The first thing I'd look at on this target is its lone arginine. The rest of the site is mostly greasy or small: phenylalanines, a tryptophan, and a run of alanines and glycines, with a few acids around the edge. That one positive charge stands out, so a binder here has to deal with both a hydrophobic surface and an isolated charge. The target is a nuclear transport factor 2 family protein from Streptomyces, and the sequence shown may be just one domain of it. The binder is a nanobody.

Target: MAESDAEGRVGTGPLGTHPDHTAPLGTDPDGTDPVGTDLIGVVRRFNAAINDRNLDALASLMSDEHTFVDSEGGVVRGKPACLEAWRGFFAAFPDYRNTFDDLIVRGDVVAVRGYSVCSRPELAGPALWTARVSGAVVDEWRVYTDSPEVRREFGLPLPLPDA
Starting nanobody: QVQLVESGGGSVQAGGSLRLSCAASGSISSFKFLGWYRQAPGKQRELVAAIVLEDSTVYADFVKGRFTISRDNAKNTVYLQMNSLKPEDTAVYYCKASKYAFGFNVDGDGYWGQGTQVTVSS

Computed backbone of the complex, before any changes:
């Protein structure tokens, strides 16, 4: 729902990823579904840090080898480099925000459909992201051009479902 | 391929001014990132100023209003006006251009000039 991530989105921001893992089972003590919620929680906190322009919070949510991959093939490797990229991005685009609409857990990856809001139209509109999560940190944050292929790969809702 | 050539460096006394120019061998109007970096001996290269998405400007905290970045698309040139120079501004200054708005990363995509020396004496 838009309310939970009303501070905006990161759609055309700096980075993206691949899934290749079975989910760690973070089932709450009664054996149901909280591990997916924990992964989603990490990713929602990552986005909240972006929307708040909070570099310290972002740093606490990045692994040391954190990688950003953008939708045009750019790669930023390592936590210090990624934080410097975010510092510049926040300074350049102070009204940028991401809103997450759908979050799907696929193994250790959270796939996200949503949109970005920004006064710069180049940075606004529908967006797709993935985050690879280990424990309480994000190993890779990736931005995708919105496409049916990416949505199908991660089970995200399609405007024209394959079925 | 685009080549970038910096000029306008030199020696100046503290409190003085310099204007750096970065001339591109091709059109700069398609670049989403145009920036100036500097590197002092023994230090890492650091962002000084950038223009992103044509008209959004970013300045490092140490600039404190002393420098102004600008562009002239007709001349394919980016400028850095440096006023109130201090000895700690002594460095090699580099121009960077990228087709990606996220060109803030020193190790990322982009085209770099060879640099121009700025020396500020007390």
């Amino acid at each position: 729902m838009a309310e939970s991530d009303a501070e905006g989105r990161v759609g055309t921001g700096p980075l993206g990823t691949h899934p290749d893992h079975t989910a760690p089972l973070g089932t709450d003590p009664d054996g149901t579904d909280p591990v997916g919620t924990d992964l989603i929680g990490v990713v929602r906190r990552f986005n909240a840090a972006i929307n708040d322009r909070n570099l310290d919070a972002l740093a606490s949510l990045m692994s040391d080898e954190h990688t950003f991959v953008d939708s045009e093939g750019g790669v930023v490797r390592g936590k210090p480099a990624c934080l410097e990229a975010w510092r510049g991005f926040f300074a350049a685009f102070p009204d940028y925000r991401n809103t997450f609409d759908d979050l799907i857990v696929r193994g250790d990856v959270v796939a996200v459909r949503g949109y970005s809001v920004c006064s710069r139209p180049e940075l606004a509109g529908p967006a797709l992201w993935t985050a690879r999560v280990s424990g309480a940190v994000v190993d890779e944050w990736r931005v995708y051009t919105d496409s049916p292929e990416v949505r199908r790969e991660f089970g995200l809702p399609l405007p024209l479902p394959d079925a | 391929q685009v080549q970038l050539v910096e000029s306008g460096g030199g020696s100046v006394q503290a409190g003085g001014s310099l204007r750096l120019s970065c001339a591109a061998s091709g059109s700069i109007s398609s670049f989403k990132f145009l920036g100036w970096y500097r590197q002092a001996p023994g230090k890492q290269r650091e962002l000084v100023a950038a223009i992103v998405l044509e008209d959004s400007t970013v300045y490092a905290d140490f600039v404190k209003g002393r420098f102004t970045i600008s562009r002239d698309n007709a001349k394919n040139t980016v400028y850095l006006q440096m006023n109130s120079l201090k000895p700690e501004d002594t460095a090699v200054y580099y121009c960077k251009a990228s087709k990606y708005a996220f060109g803030f990363n020193v190790d990322g995509d982009g085209y770099w000039g060879q640099g121009t020396q700025v020396t500020v004496s007390s």

Both chains are numbered straight along the sequences shown, so the nanobody numbers aren't from an antibody scheme. Everything below, structures and binding effects alike, is computed, and none of it has been measured.

The arginine is target R120. In the starting model, the nanobody's CDR2 handles it: D55 forms a salt bridge, S56 hydrogen-bonds to it, and L53 adds a hydrogen bond from its backbone. V52 and L53 also sit against target F93, and V58 covers A91 and A92. CDR3 reaches the rest, with Y100 on E72, F102 on F89 and F104 on G88. Each mutant below is compared with the reference, meaning the best design up to that point.

V58W/F102S, one change in CDR2 and one in CDR3: predicted to be a much worse binder, so the reference stays put. V58 had been lying on target A91 and A92, and F102 on F89. The mutant's model doesn't settle on a believable placement, so there are no new contacts to read. Serine is small and polar, which probably suits a spot beside F89 poorly, but the two changes can't be separated here.

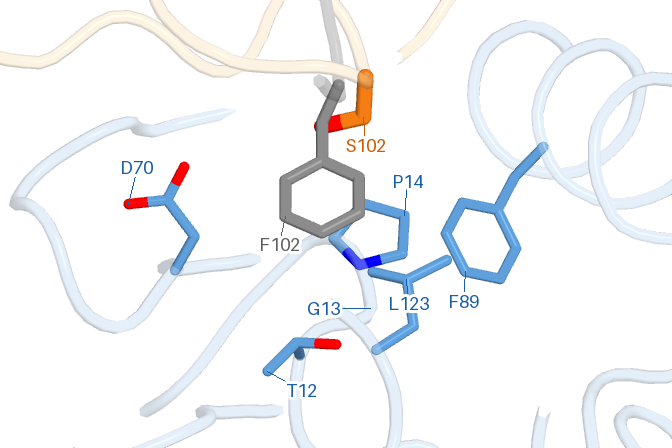
Close-up of F102S laid onto the earlier design's pose, with the old side chain in gray, the new one in orange and target residues in blue, including F89, D70 and L123. Dashes in these pictures mark polar contacts in a single prediction; the text counts only contacts that most of the models share.

Predicted binding of this nanobody to the target, given N105D in CDR3, rises, and D105 is carried forward. The old asparagine made only marginal contact with target V76 and A81. The aspartate sits against A81 and E84. Charge doesn't obviously explain the gain, since E84 is itself an acid; the firmer contact is all the model offers.

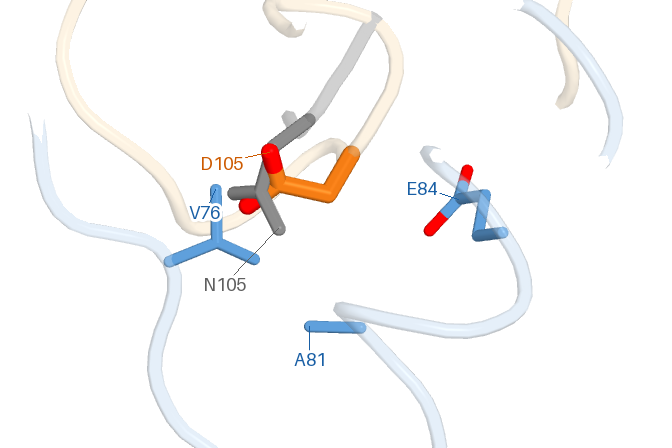
Close-up of N105D, with target V76, A81 and E84 drawn.

Once V58I/F104Y is introduced, the nanobody is predicted to become a much weaker binder, and the reference is kept. V58 covers target A91 and A92 from CDR2, while F104 sits on G88 from CDR3. With both changed, the model no longer gives a trustworthy placement. Isoleucine is bulkier than valine and tyrosine adds a polar hydroxyl, so either could be the trouble, and this mutant can't say which.

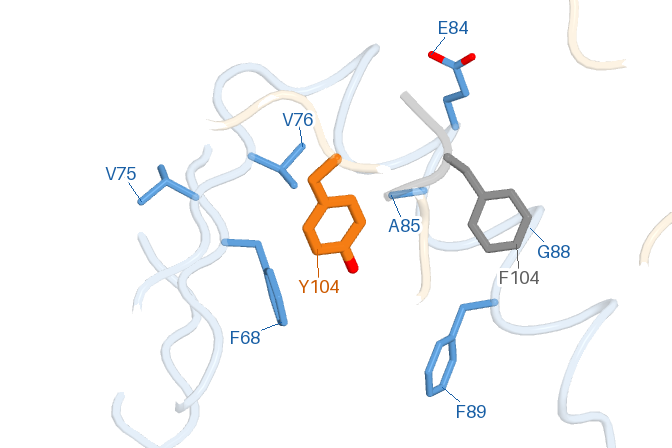
Close-up of F104Y laid onto the earlier design's pose, with target residues including A85, G88 and F89.

For F102V/F104L, both in CDR3, predicted binding to the target is far lower, so neither change is kept. In the reference, F102 now touches a whole pocket on the target: F68, V76, A85, W86 and F89. F104 is still on G88. The mutant has no reliable pose. Both changes swap an aromatic ring for a smaller aliphatic chain, and the likely cost is lost hydrophobic surface, though the blame can't be divided.

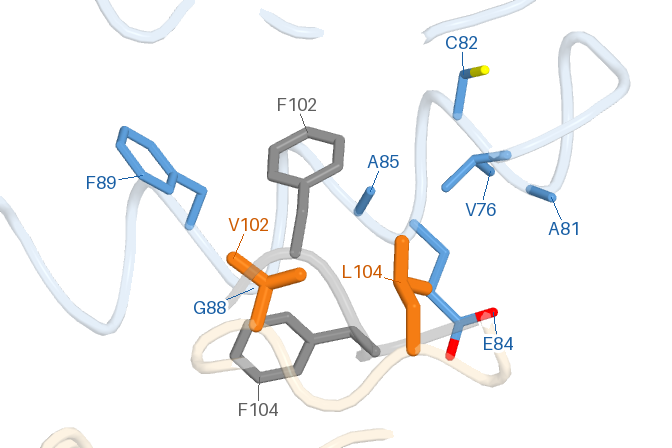
Close-up of F102V and F104L, with target residues including V76, A85, G88 and F89.

With F102M introduced on its own, the predicted affinity of the nanobody for the target falls sharply, and F102 stays. M102 still reaches target F68, W86 and F89 but loses V76 and A85. The whole pose shifts too: F104 leaves G88 for F68 and V76, and D105 lets go of A81. Methionine is hydrophobic but not aromatic, so in this version of the loop it may not fill the pocket as the ring does.

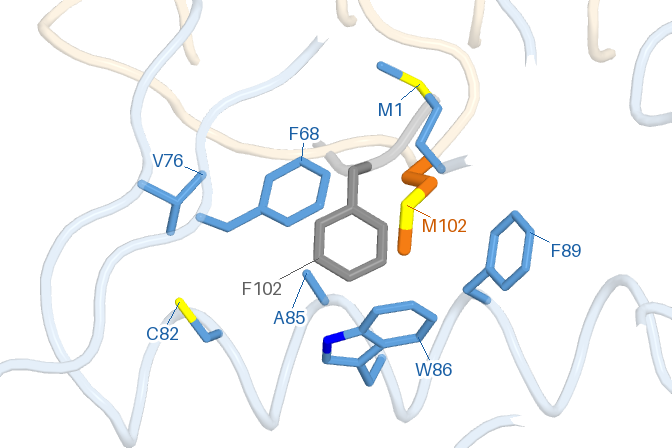
Close-up of F102M, with target residues including F68, V76, A85, W86 and F89.

V106S, a single change in CDR3: a much worse binder by prediction, and the reference is unchanged. V106 itself had only a marginal contact with target E84. S106 gains a hydrogen bond between its backbone and that of V75, but the pose moves. V58 loses A91, F102 loses W86, and F104 trades G88 for V76. Serine gives up valine's hydrophobic bulk, which may be why the loop resettles, and one new hydrogen bond doesn't appear to make up for it.

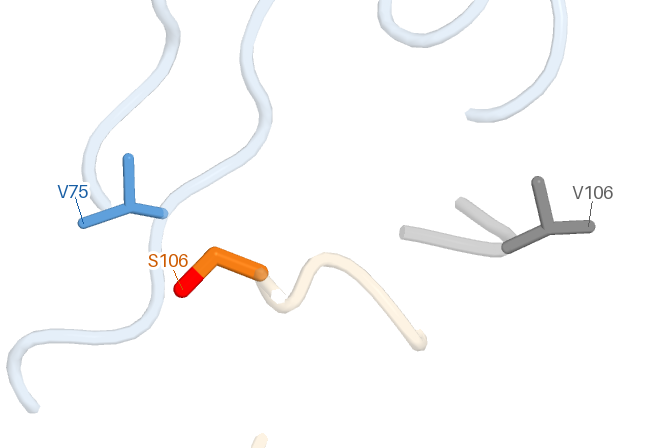
Close-up of V106S with the old binder laid onto the new pose, and target V75 drawn.

Given Y100A/D109G, again both in CDR3, the nanobody's predicted binding to the target drops a long way, so both original residues stay. Y100 was lying against target D70 and G74, while D109 only grazed G74 and V75. No dependable pose comes out of the mutant. Alanine removes nearly all of tyrosine's side chain, so a loss of contact surface is a fair guess, but D109G may contribute as well.

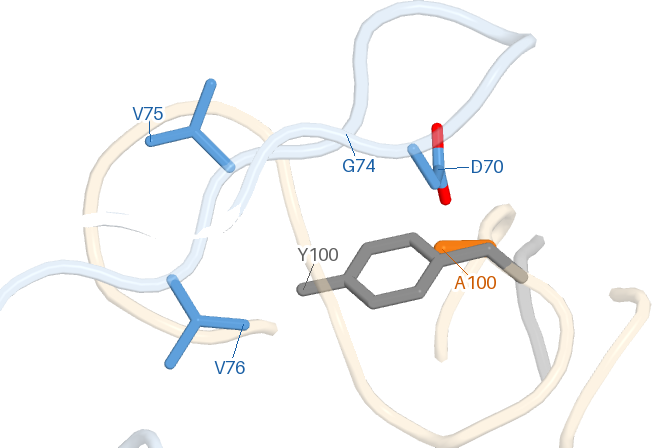
Close-up of Y100A, with target D70, G74, V75 and V76 drawn.

Once A101L/F104W is introduced in CDR3, the nanobody becomes a tighter binder by prediction, and this pair joins D105 in the reference. A101 had no steady contact with the target; L101 reaches F89 and F93. W104 keeps the old contact with G88 and adds A85. Both new side chains are larger and hydrophobic, which plausibly suits this greasy surface. They arrived together, so neither gets the credit alone.

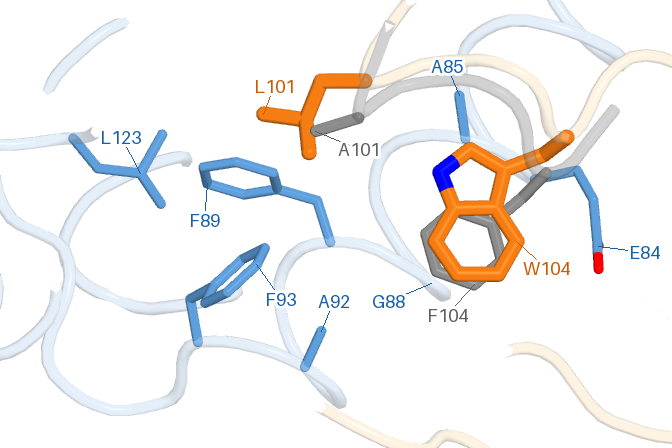
Close-up of F104W and A101L, with target residues including A85, G88, F89 and F93.

For V52L/L53R, two neighbours in CDR2, predicted binding to the target is far lower, and the reference holds. V52 sits on target F93. L53 covers F93 and L123 and hydrogen-bonds to R120 through its backbone. The mutant gives no usable pose. An arginine at 53 would bring positive charge close to R120, a likely source of repulsion, but V52L could matter too.

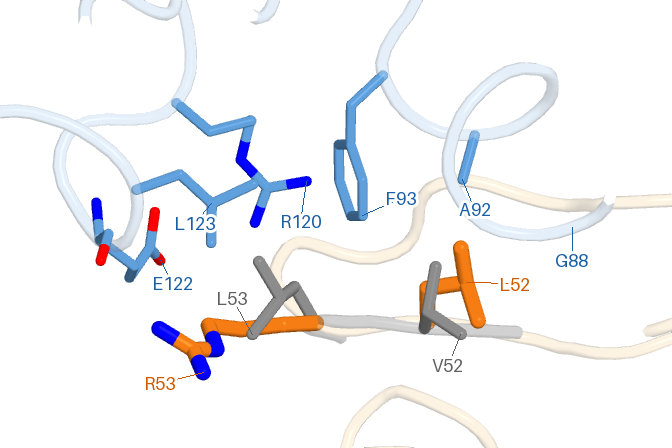
Close-up of L53R and V52L laid onto the earlier design's pose, with target residues including F93, R120, E122 and L123.

With L53D/W104I introduced, the predicted affinity of the nanobody for the target falls heavily, so L53 in CDR2 and W104 in CDR3 both remain. L53 had F93, L123 and the backbone hydrogen bond to R120; W104 had A85 and G88. Again the model can't place the mutant with any confidence. Aspartate swaps a greasy chain for a short charged one, and isoleucine is much smaller than tryptophan. Either loss could hurt, and the pair doesn't separate them.

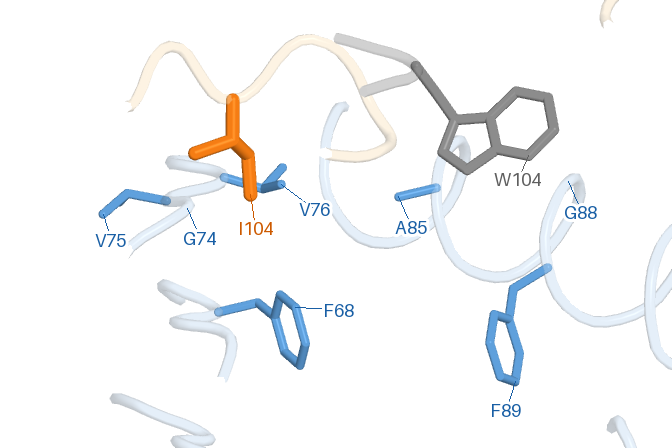
Close-up of W104I laid onto the earlier design's pose, with target residues including A85, G88 and F89.

Y100H/F102L in CDR3: predicted to be a much worse binder, and not carried forward. H100 keeps target E72 and G74, gains a hydrogen bond to D70 and loses G73. L102 holds on to F68 and F89 but gives up A85 and W86. The pose shifts, and D105 loses A81. The smaller leucine probably covers less of the pocket, though the histidine could share the blame.

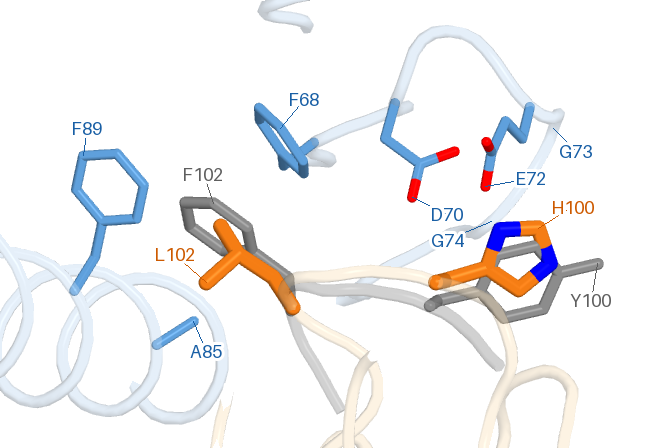
Close-up of F102L and Y100H, with target residues including F68, D70, E72, A85 and F89.

Given K32N/W104Y, one change in CDR1 and one in CDR3, the nanobody's predicted binding to the target drops by a wide margin, and the reference stays. K32 had formed a salt bridge with target E72, while W104 sat on A85 and G88. Neither replacement makes a steady contact. Asparagine has no charge to pair with E72, which is a likely part of the loss, but the tryptophan went at the same time.

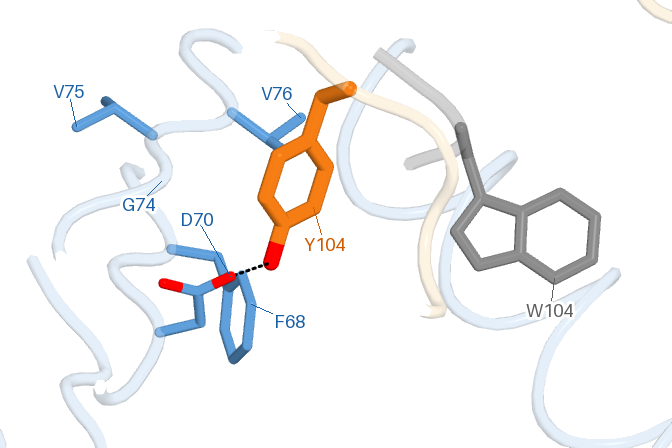
Close-up of W104Y with the old binder laid onto the new pose, and target residues including F68, D70 and V76.

Once S56V is introduced in CDR2, the nanobody is predicted to become a tighter binder, and V56 goes into the reference. S56 touched target F93 and hydrogen-bonded to R120. V56 gives up that hydrogen bond, keeps F93 and adds A92. The hydrophobic side chain seems to suit this patch better than the polar one, and D55 is still there to answer the arginine's charge.

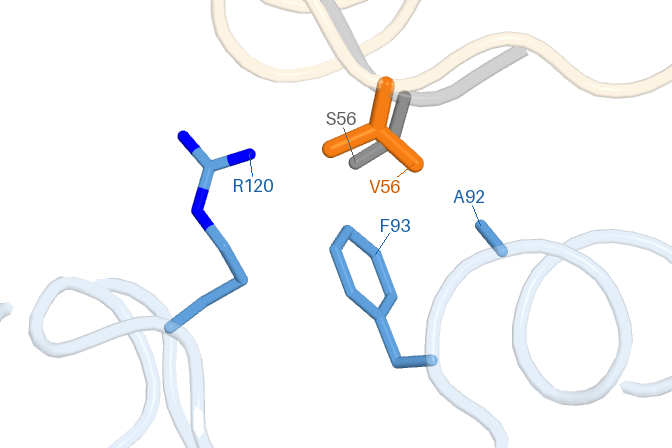
Close-up of S56V, with target A92, F93 and R120 drawn.

For L53E, alone in CDR2, predicted binding to the target is far lower, so leucine stays. L53 had been covering F93, E122 and L123, with its backbone hydrogen-bonded to R120. E53 has no steady contact with the target, the pose shifts, and V56 loses F93. A charged side chain is probably a poor replacement for a greasy one here, and E122 is an acid as well.

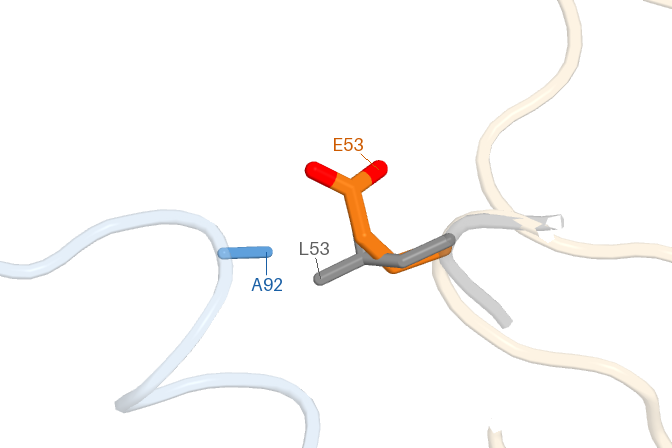
Close-up of L53E with the old binder laid onto the new pose, and target A92 drawn.

With V58L introduced, the predicted affinity of the nanobody for the target falls a long way, and V58 is kept in CDR2. The contacts don't explain this one. L58 still covers target A91 and A92, and even adds G88. The larger side chain may simply fit less comfortably, but nothing in the contacts proves it.

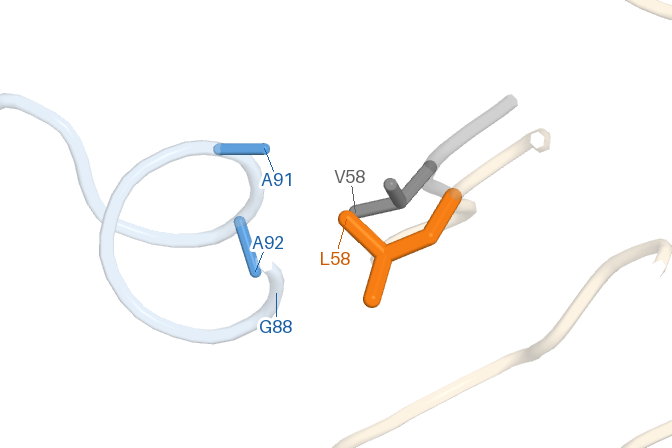
Close-up of V58L, with target G88, A91 and A92 drawn.

F102M/G103A, adjacent in CDR3: a better binder by prediction, so both changes enter the reference. M102 touches the same target residues F102 did, namely F68, A85, W86 and F89. Position 103 has no steady contact before or after. The contacts therefore don't account for the gain. F102M failed alone earlier, but the loop then had A101 and F104, and S56 was still in CDR2, so the reversal can't be pinned on A103.

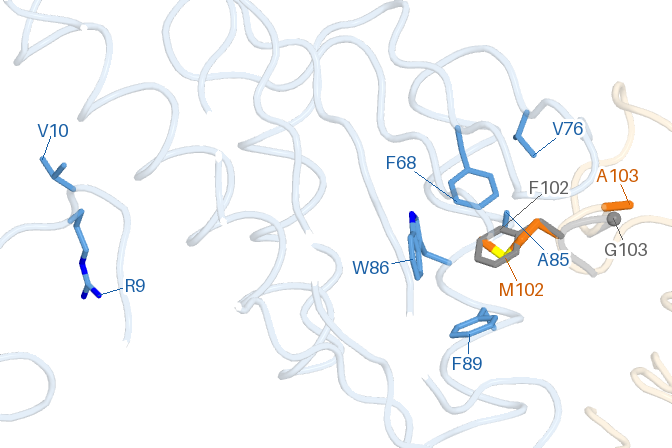
Close-up of F102M and G103A, with target residues including F68, A85, W86 and F89.

Given D55N/V56F, side by side in CDR2, the nanobody's predicted binding to the target drops steeply, and neither is adopted. N55 still hydrogen-bonds to R120, but the salt bridge made by D55 is gone. F56 stays on F93 and loses A92 and R120. Losing the negative charge opposite R120 is a likely cost, though the larger ring at 56 may add to it.

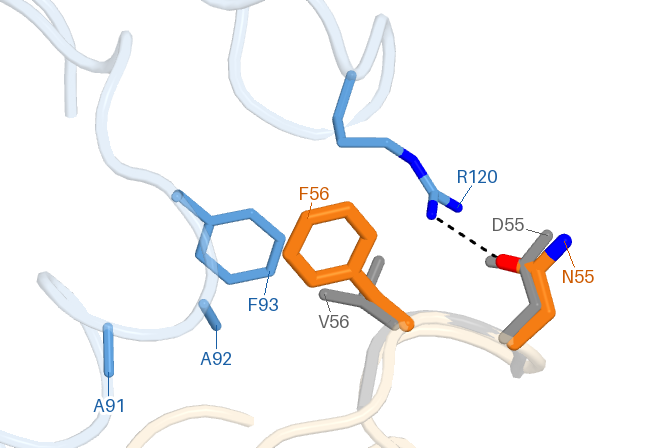
Close-up of V56F and D55N, with target A91, A92, F93 and R120 drawn.

That leaves the reference with S56V, A101L, F102M, G103A, F104W and N105D as the best design overall, predicted to bind far better than the starting nanobody.

Final nanobody: QVQLVESGGGSVQAGGSLRLSCAASGSISSFKFLGWYRQAPGKQRELVAAIVLEDVTVYADFVKGRFTISRDNAKNTVYLQMNSLKPEDTAVYYCKASKYLMAWDVDGDGYWGQGTQVTVSS

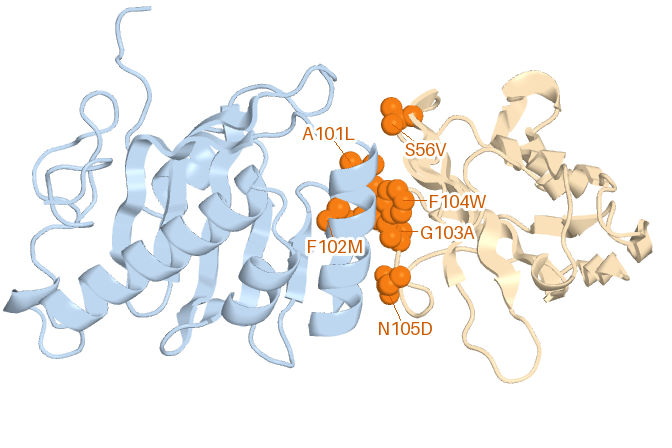
The whole final complex, with the target in pale blue, the nanobody in pale orange and the side chains that differ from the start as orange spheres.

So what does this target want from a binder? The predictions favor a greasy CDR2 with one well-placed acid. Keep D55 for R120, since the one mutant without it does much worse, though V56F came along with that change. Keep leucine at 53 against F93 and L123: every charged replacement tried there is predicted to lose, and L53E does so alone. Valine looks right at 56, where it beats serine by itself. Valine also looks right at 58, where every larger side chain tried does badly, though only leucine was tested alone.

In CDR3, the predictions favor a large hydrophobic side chain at 102 for the pocket around F68, W86 and F89. Methionine works only in the later version of the loop, so treat that position as dependent on its neighbours. At 104, tryptophan over A85 and G88 is the best seen, while tyrosine, leucine and isoleucine all appear in losing pairs. Leucine at 101 came in with that tryptophan and reaches F89 and F93. Aspartate at 105 helps by itself, and V106 is best left alone despite touching little. Y100 and K32, near E72, look worth keeping, but both were only ever changed alongside something else. What to avoid, on these predictions, is charge at 53, extra bulk at 58, and small or polar side chains where CDR3 meets the phenylalanines.